User: The site features an arginine on a strand of the target, a DUF4325 domain-containing protein from Clostridium. The binder is a nanobody, and both chains are numbered sequentially.

Target: MKEIIVRDILKSNVAISKDDGDIVFNQIKTEIENKNSILIDFKNIDLINTAFLNNAIGKIYFIPIEKRMDTTVRIVNFPLEVMELLEEVINTAKEKASITEDA

Starting nanobody: QVQLQESGGGLVAAGGSLRLSCAASGNTSNINSMGWYRQAPGKERELVASISYAGSTEYADSVKGRFTISRDNAKNTVYLAMASLKPEDTAVYYCAASEAVFVPFRPPGEEDMDYWGQGTQVTVSS

Here is the predicted structure of the unmutated complex.
């Protein structure tokens, strides 16, 4: 299992930009394409928004399912005060991807 | 360092209802996801329902519309309301919890959970 520490990638306690989201997503995508399961660690991240989360996490559901079906993605140490935001991003992305893949 | 205790199992006639409860104790501040799995004789353990800290739910297709998972975060307790029970629902039902938020491509499997209860038997007679 590959650990991705968001604070170390961004070198910042702040995760609010789309560009930073894409940086994190690109590392996730690389590991999924290598058939590695992933632990994404949000320790020491103080400020997070939907722009970052959509690009970093939401885009995972749009990787072709045949590339990602054998991997797991877990998120740990996510700030509780924004947990509902994370879950909304995940659920929205799942619904959009499910529509395109279930047809 | 988390202990899960199931209750509410038993024998019930087909078409009947049961409500399972699972209380978490110990160092519970990091629990994010909780859920119910079941194992029938000769079969692998399968997800029945899961619920996140924020209340997002997932159900196995075989129980949709009949089972409802709910959660009381203040009590660290998860519930499974089972209605319209069928003999094929007969199994040992296990409570499970994880410290992780899952980004699942499929329903979470047993390897995705960090903590397990001892299980409670549900038997549905015809």
């Amino acid at each position: 299992m590959k650990e991705i520490i968001v604070r170390d990638i961004l070198k910042s306690n702040v995760a609010i930009s789309k560009d930073d989201g894409d940086i994190v997503f690109n590392q996730i995508k690389t590991e999924i394409e290598n058939k590695n399961s992933i632990l994404i660690d949000f320790k020491n991240i103080d400020l997070i928004n939907t722009a970052f989360l959509n690009n970093a996490i939401g885009k995972i559901y749009f990787i072709p399912i045949e590339k990602r079906m054998d991997t797991t993605v877990r998120i740990v140490n996510f700030p509780l005060e924004v947990m509902e935001l994370l879950e909304e991003v995940i659920n929205t992305a799942k619904e959009k991807a499910s529509i395109t893949e279930d047809a | 360092q988390v202990q899960l205790q199931e209750s509410g199992g038993g024998l019930v006639a087909a078409g009947g209802s049961l409500r399972l409860s699972c209380a978490a104790s110990g160092n519970t501040s990091n629990i994010n996801s909780m859920g119910w799995y079941r194992q029938a004789p000769g079969k692998e353990r399968e997800l029945v329902a899961s619920i996140s800290y924020a209340g997002s739910t997932e159900y196995a297709d075989s129980v949709k519309g009949r089972f409802t998972i709910s959660r009381d975060n203040a009590k660290n307790t998860v519930y499974l309301a089972m209605a319209s029970l069928k003999p094929e629902d007969t199994a040992v039902y296990y409570c499970a919890a994880s410290e992780a938020v899952f980004v699942p491509f499929r329903p979470p499997g047993e390897e995705d959970m960090d903590y397990w209860g001892q299980g409670t038997q549900v038997t549905v007679s015809s």

How do they meet?

Reply: Every structure and binding outcome here is computed, not measured. That arginine, target R74, contacts binder A100, F102, D112 and D114 in CDR3. Binder V101 and V103 pair their backbones with the same strand, while CDR2 meets a target helix around E87.

User: If V103I is made in CDR3, does binding suffer?

Reply: No, it is predicted to hold steady. Isoleucine adds one carbon but keeps valine's contacts with target Y61, V73 and I75, including the backbone hydrogen bond to V73. The parent sequence stays.

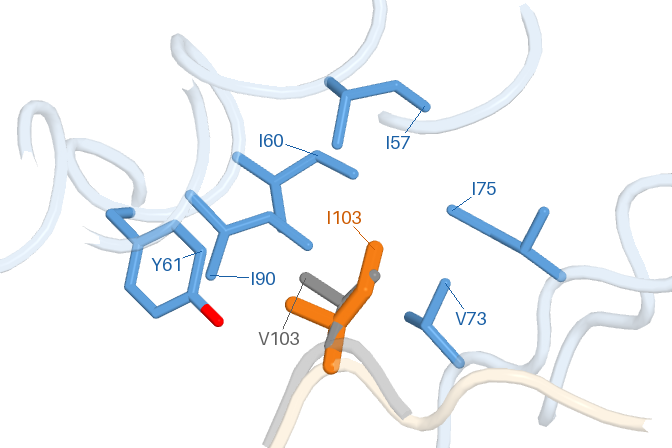
V103I near target Y61, V73 and I75, with the old side chain gray, the new one orange and target residues blue. In every panel, a dashed line is a polar contact in that particular model; a bond that most other predictions lack is treated as absent in the text.

User: How does R106G in CDR3 look for binding?

Reply: Unremarkable, with predicted binding about unchanged. The arginine only grazes target M69, D70 and T71, and glycine makes no lasting contact. Elsewhere, binder V101 gains contact with target I75, while losses include binder E58's salt bridge to target K94. It is not kept.

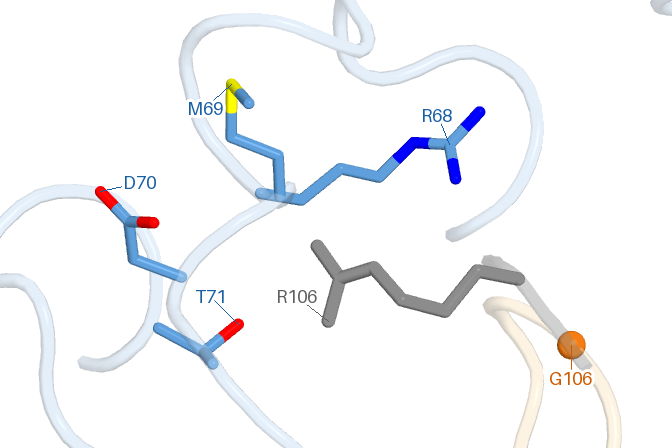
R106G beside target R68, M69, D70 and T71.

User: Would G55A+D114L make binding worse or better?

Reply: Worse, by prediction, with no reliable binding pose. G55 in CDR2 brushes target E87, and D114 forms a salt bridge with target R74 that leucine cannot make. Losing that charge pair is a plausible cause, but the two mutations are not separated.

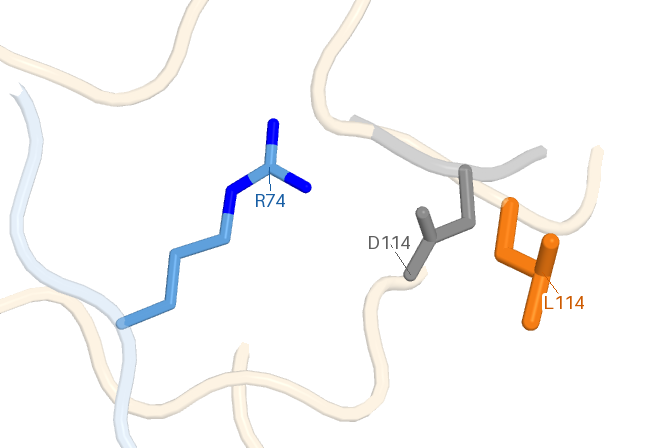
D114L next to target R74.

User: Does S29F+P104K sacrifice binding strength?

Reply: No, predicted strength improves, and this becomes the parent sequence. Position 29 in CDR1 has no stable contact either way, and K104 keeps proline's backbone hydrogen bond to target Y61. Binder F105 trades target I60 and V73 for A97, and binder D112 loses its bond to target R74. The loop may be settling differently, though neither mutation can be credited alone.

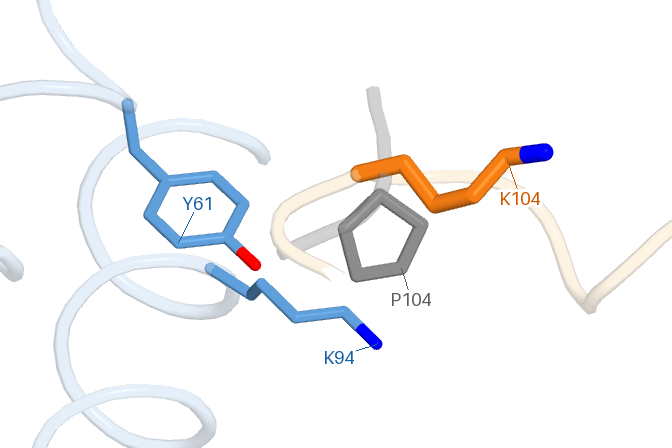
P104K near target Y61 and K94.

User: Rank V103I on this background against the parent sequence: which binds more strongly?

Reply: The parent sequence, by a wide predicted margin. V103 now touches target I60 as well as Y61, V73 and I75, and the isoleucine variant has no dependable placement. The extra carbon, tolerated earlier, may no longer fit.

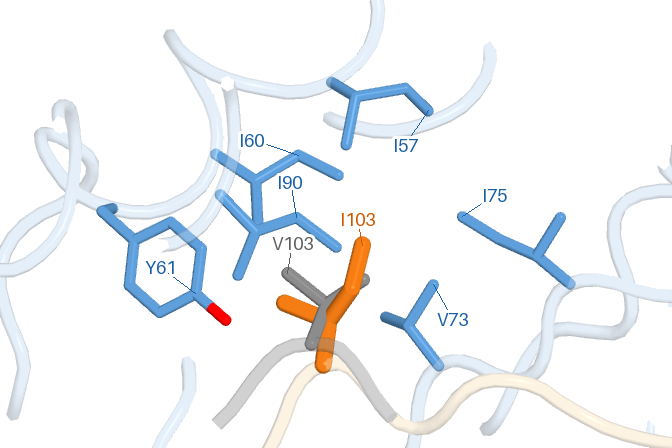
V103I among target I57, I60, Y61, V73, I75 and I90.

User: With F102N+F105N in CDR3, does binding suffer?

Reply: No, it is expected to stay about level. N102 hydrogen-bonds to target R74 where the ring used to rest, and N105 keeps target Y61 but loses R68 and A97. Binder K104 gains a backbone bond to target K94 as binder E58 loses its salt bridge there. New polar contacts may offset the lost rings. The parent sequence stands.

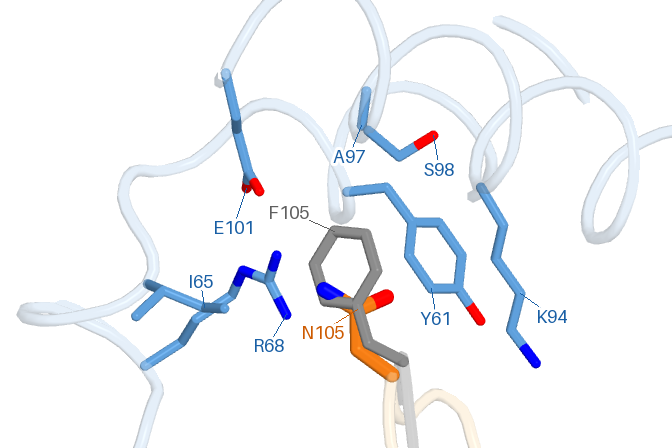
F105N with target residues including Y61, R68 and A97.

User: What is the outlook for Y53V in CDR2?

Reply: Very poor; predicted binding deteriorates sharply. Y53 lies against target L80 and M83, and its backbone bonds to E87. With valine, no convincing complex emerges, perhaps because it is too short to cover that hydrophobic patch.

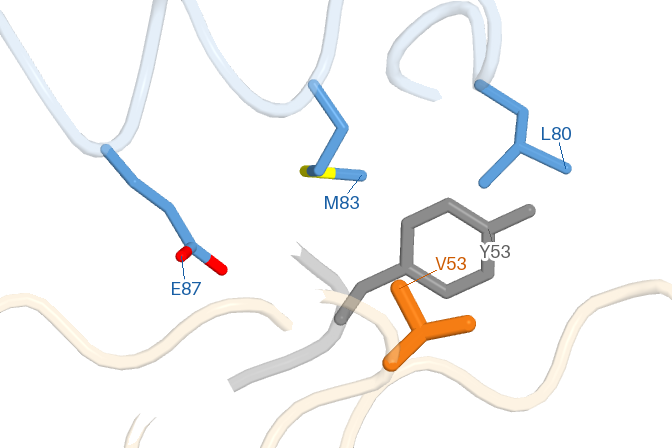
Y53V facing target L80, M83 and E87.

User: Hypothetically, is the binder worse or better with A100I?

Reply: Far worse in the prediction, which cannot place the variant with confidence. A100 sits against target R74, next to the paired backbones, where a bulky branched side chain probably lacks room.

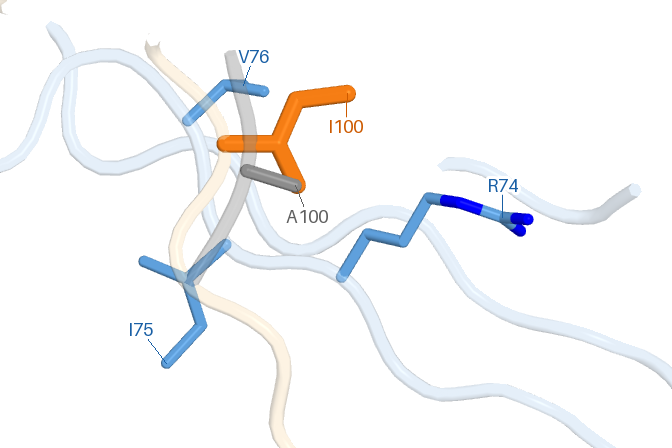
A100I beside target R74, I75 and V76.

User: Does S98K+F105L cost binding strength?

Reply: Yes, a great deal is predicted to go, and the pose becomes uncertain. Binder S98 just reaches target R74, so lysine could bring like charges together. Leucine also replaces the ring touching target Y61, R68 and A97. Either mutation could be responsible.

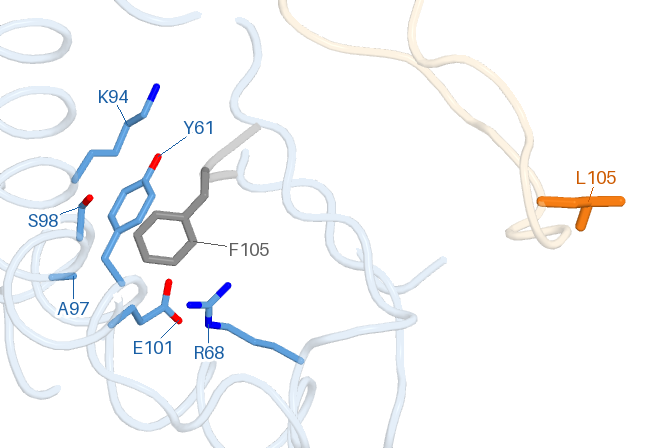
F105L laid onto the earlier design's pose, near target Y61, R68 and A97.

User: Which binds more strongly, R106S or the parent sequence?

Reply: The variant is predicted to be far stronger, and it becomes the parent sequence. Neither arginine nor serine holds a contact with the target here, so the contacts do not explain the gain. An effect on loop shape is possible, though glycine brought no gain on the starting background.

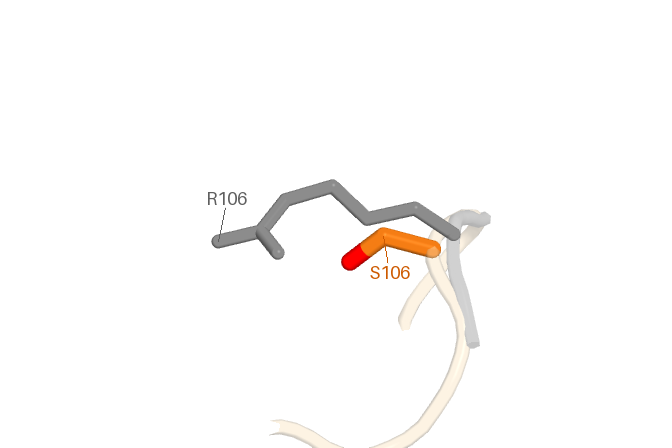
R106S, with no target residue close enough to be drawn.

User: If Y53R is made, does binding suffer?

Reply: Yes, it is predicted to weaken. Arginine still reaches target L80 but loses M83 and the backbone bond to E87. A flexible, charged chain seems a poor substitute for a flat ring on this patch.

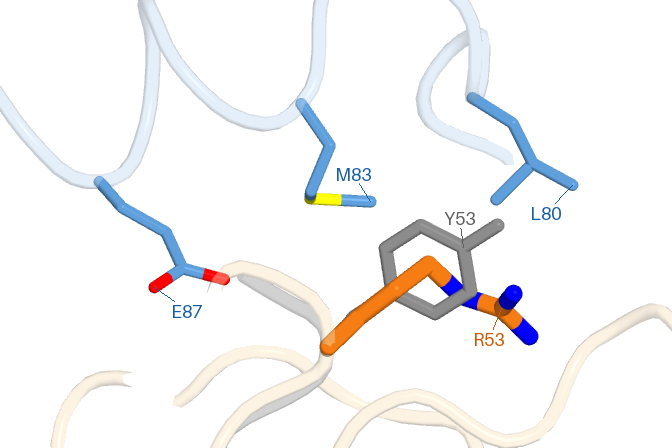
Y53R near target L80, M83 and E87.

User: How does F105A look?

Reply: Poor; modelled binding declines. Phenylalanine lies against target Y61, R68 and A97, whereas alanine only skims Y61 and K94. A methyl group apparently leaves too much of that surface uncovered.

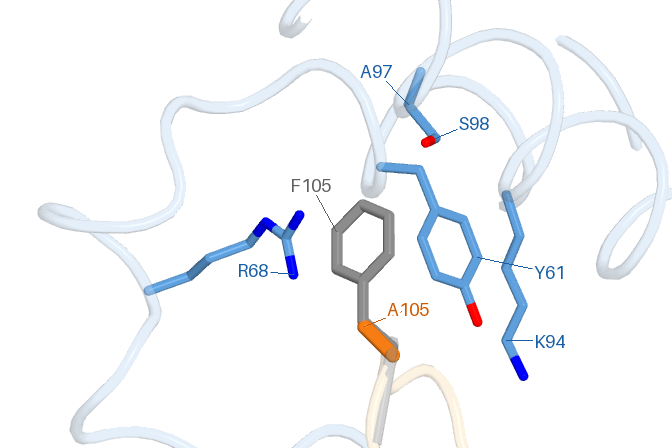
F105A with target Y61, R68, K94, A97 and S98.

User: Would Y53N make binding worse or better?

Reply: Worse, as computed. Asparagine retains target M83 but gives up L80 and the backbone bond to E87. Arginine and asparagine each keep half of the patch, which suggests tyrosine's value lies in spanning it.

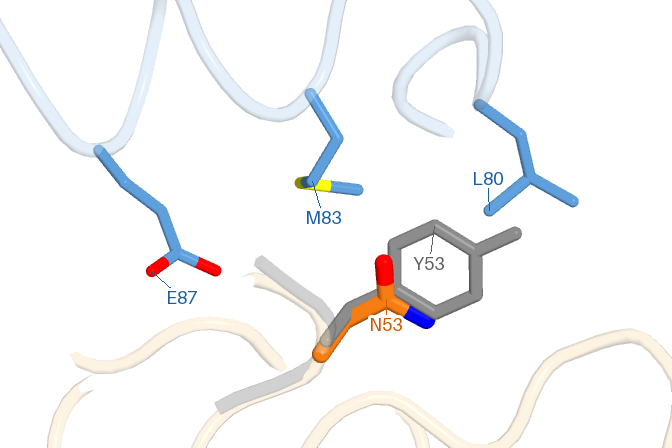
Y53N beside target L80, M83 and E87.

User: Does F29S+V103I sacrifice strength?

Reply: Yes, heavily, in a prediction that yields no trustworthy pose. Binder F29 only grazes target L80, while V103 is nestled among target I60, Y61, V73 and I75. The earlier loss with isoleucine makes it the likelier cause, but the return to serine may contribute.

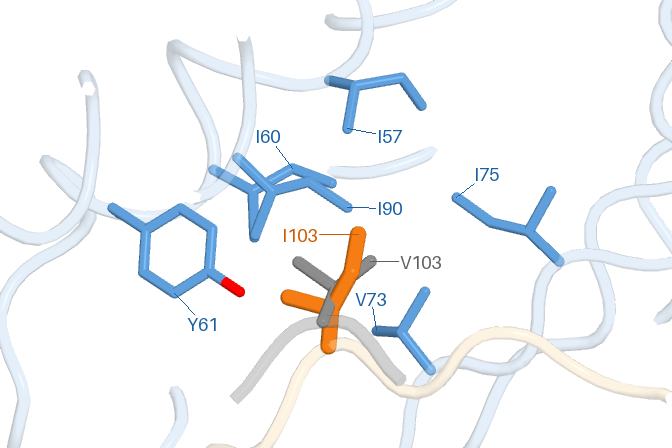
V103I surrounded by target I60, Y61, V73 and I75.

User: Rank V103I+F105A against the parent sequence: which is stronger?

Reply: Neither; they look about equivalent in the prediction, so the parent sequence stays. I103 keeps the backbone bond to target V73 and swaps I75 for I90, while A105 moves to target I65 and M69. Binder K104 exchanges its bond to target Y61 for contact with T72, and binder D112 regains target R74. Each mutation has been unfavorable alone, so removing the ring may let the loop shift to accommodate isoleucine.

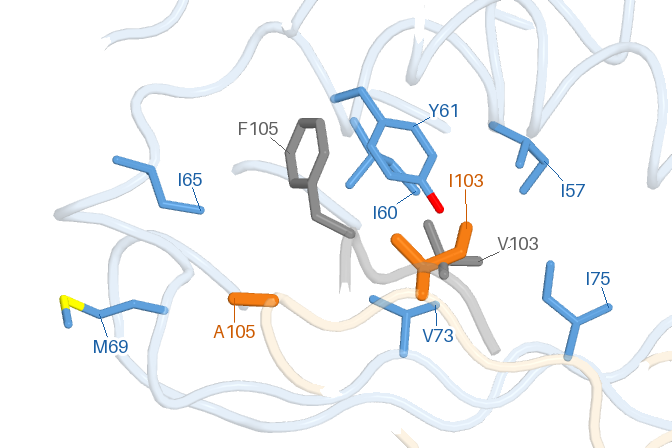
V103I+F105A with target residues including Y61, I65, M69 and V73.

User: If V103L is made, does binding suffer?

Reply: Yes, severely according to the model, which finds no settled pose. Valine fits among target I60, Y61, V73 and I75 while pairing its backbone with V73. Leucine is longer and branches farther out, which may disturb both the fit and the pairing.

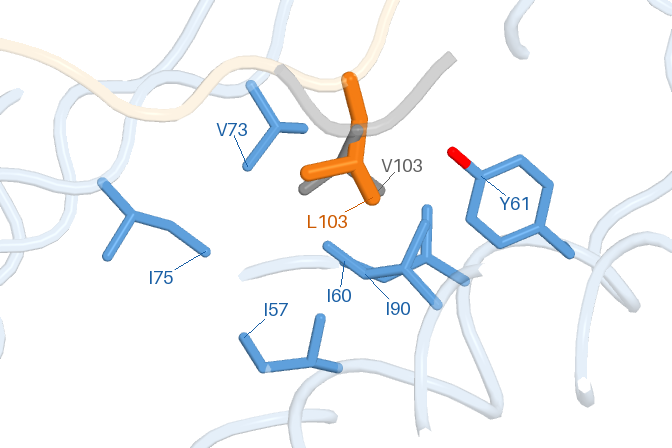
V103L amid target I57, I60, Y61, V73, I75 and I90.

User: Which design comes out best, and what does this target want?

Reply: The best carries S29F+P104K+R106S. It is predicted to bind far better than the start, with moderate confidence in its interface.

Final nanobody: QVQLQESGGGLVAAGGSLRLSCAASGNTFNINSMGWYRQAPGKERELVASISYAGSTEYADSVKGRFTISRDNAKNTVYLAMASLKPEDTAVYYCAASEAVFVKFSPPGEEDMDYWGQGTQVTVSS

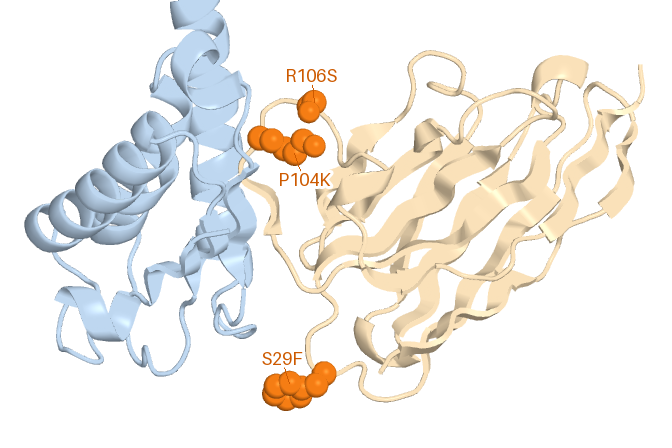
The whole final complex, with the target pale blue, the binder pale orange and side chains that differ from the start as orange spheres.

The predictions favor a CDR3 whose V101 and V103 pair backbones with target I75 and V73. Valine is the safest choice at 103, since leucine is disfavored and isoleucine is tolerated only on some backgrounds. Around target R74, they favor a small A100, with S98 supplying a hydrogen bond and D114 a salt bridge. Phenylalanine at 105 suits target Y61, R68 and A97, although some paired mutations replace it without a predicted loss.

In CDR2, they favor the ring of Y53 across target L80 and M83. The best design also keeps hydrogen bonds from binder S52 and S56 to target E87, and binder E58's salt bridge to target K94. F29 with K104, and serine at 106, are favored for reasons the contacts leave unclear. The changes to avoid are added bulk at 100 or 103, trimming F105 to alanine on its own, and giving up the ring at 53.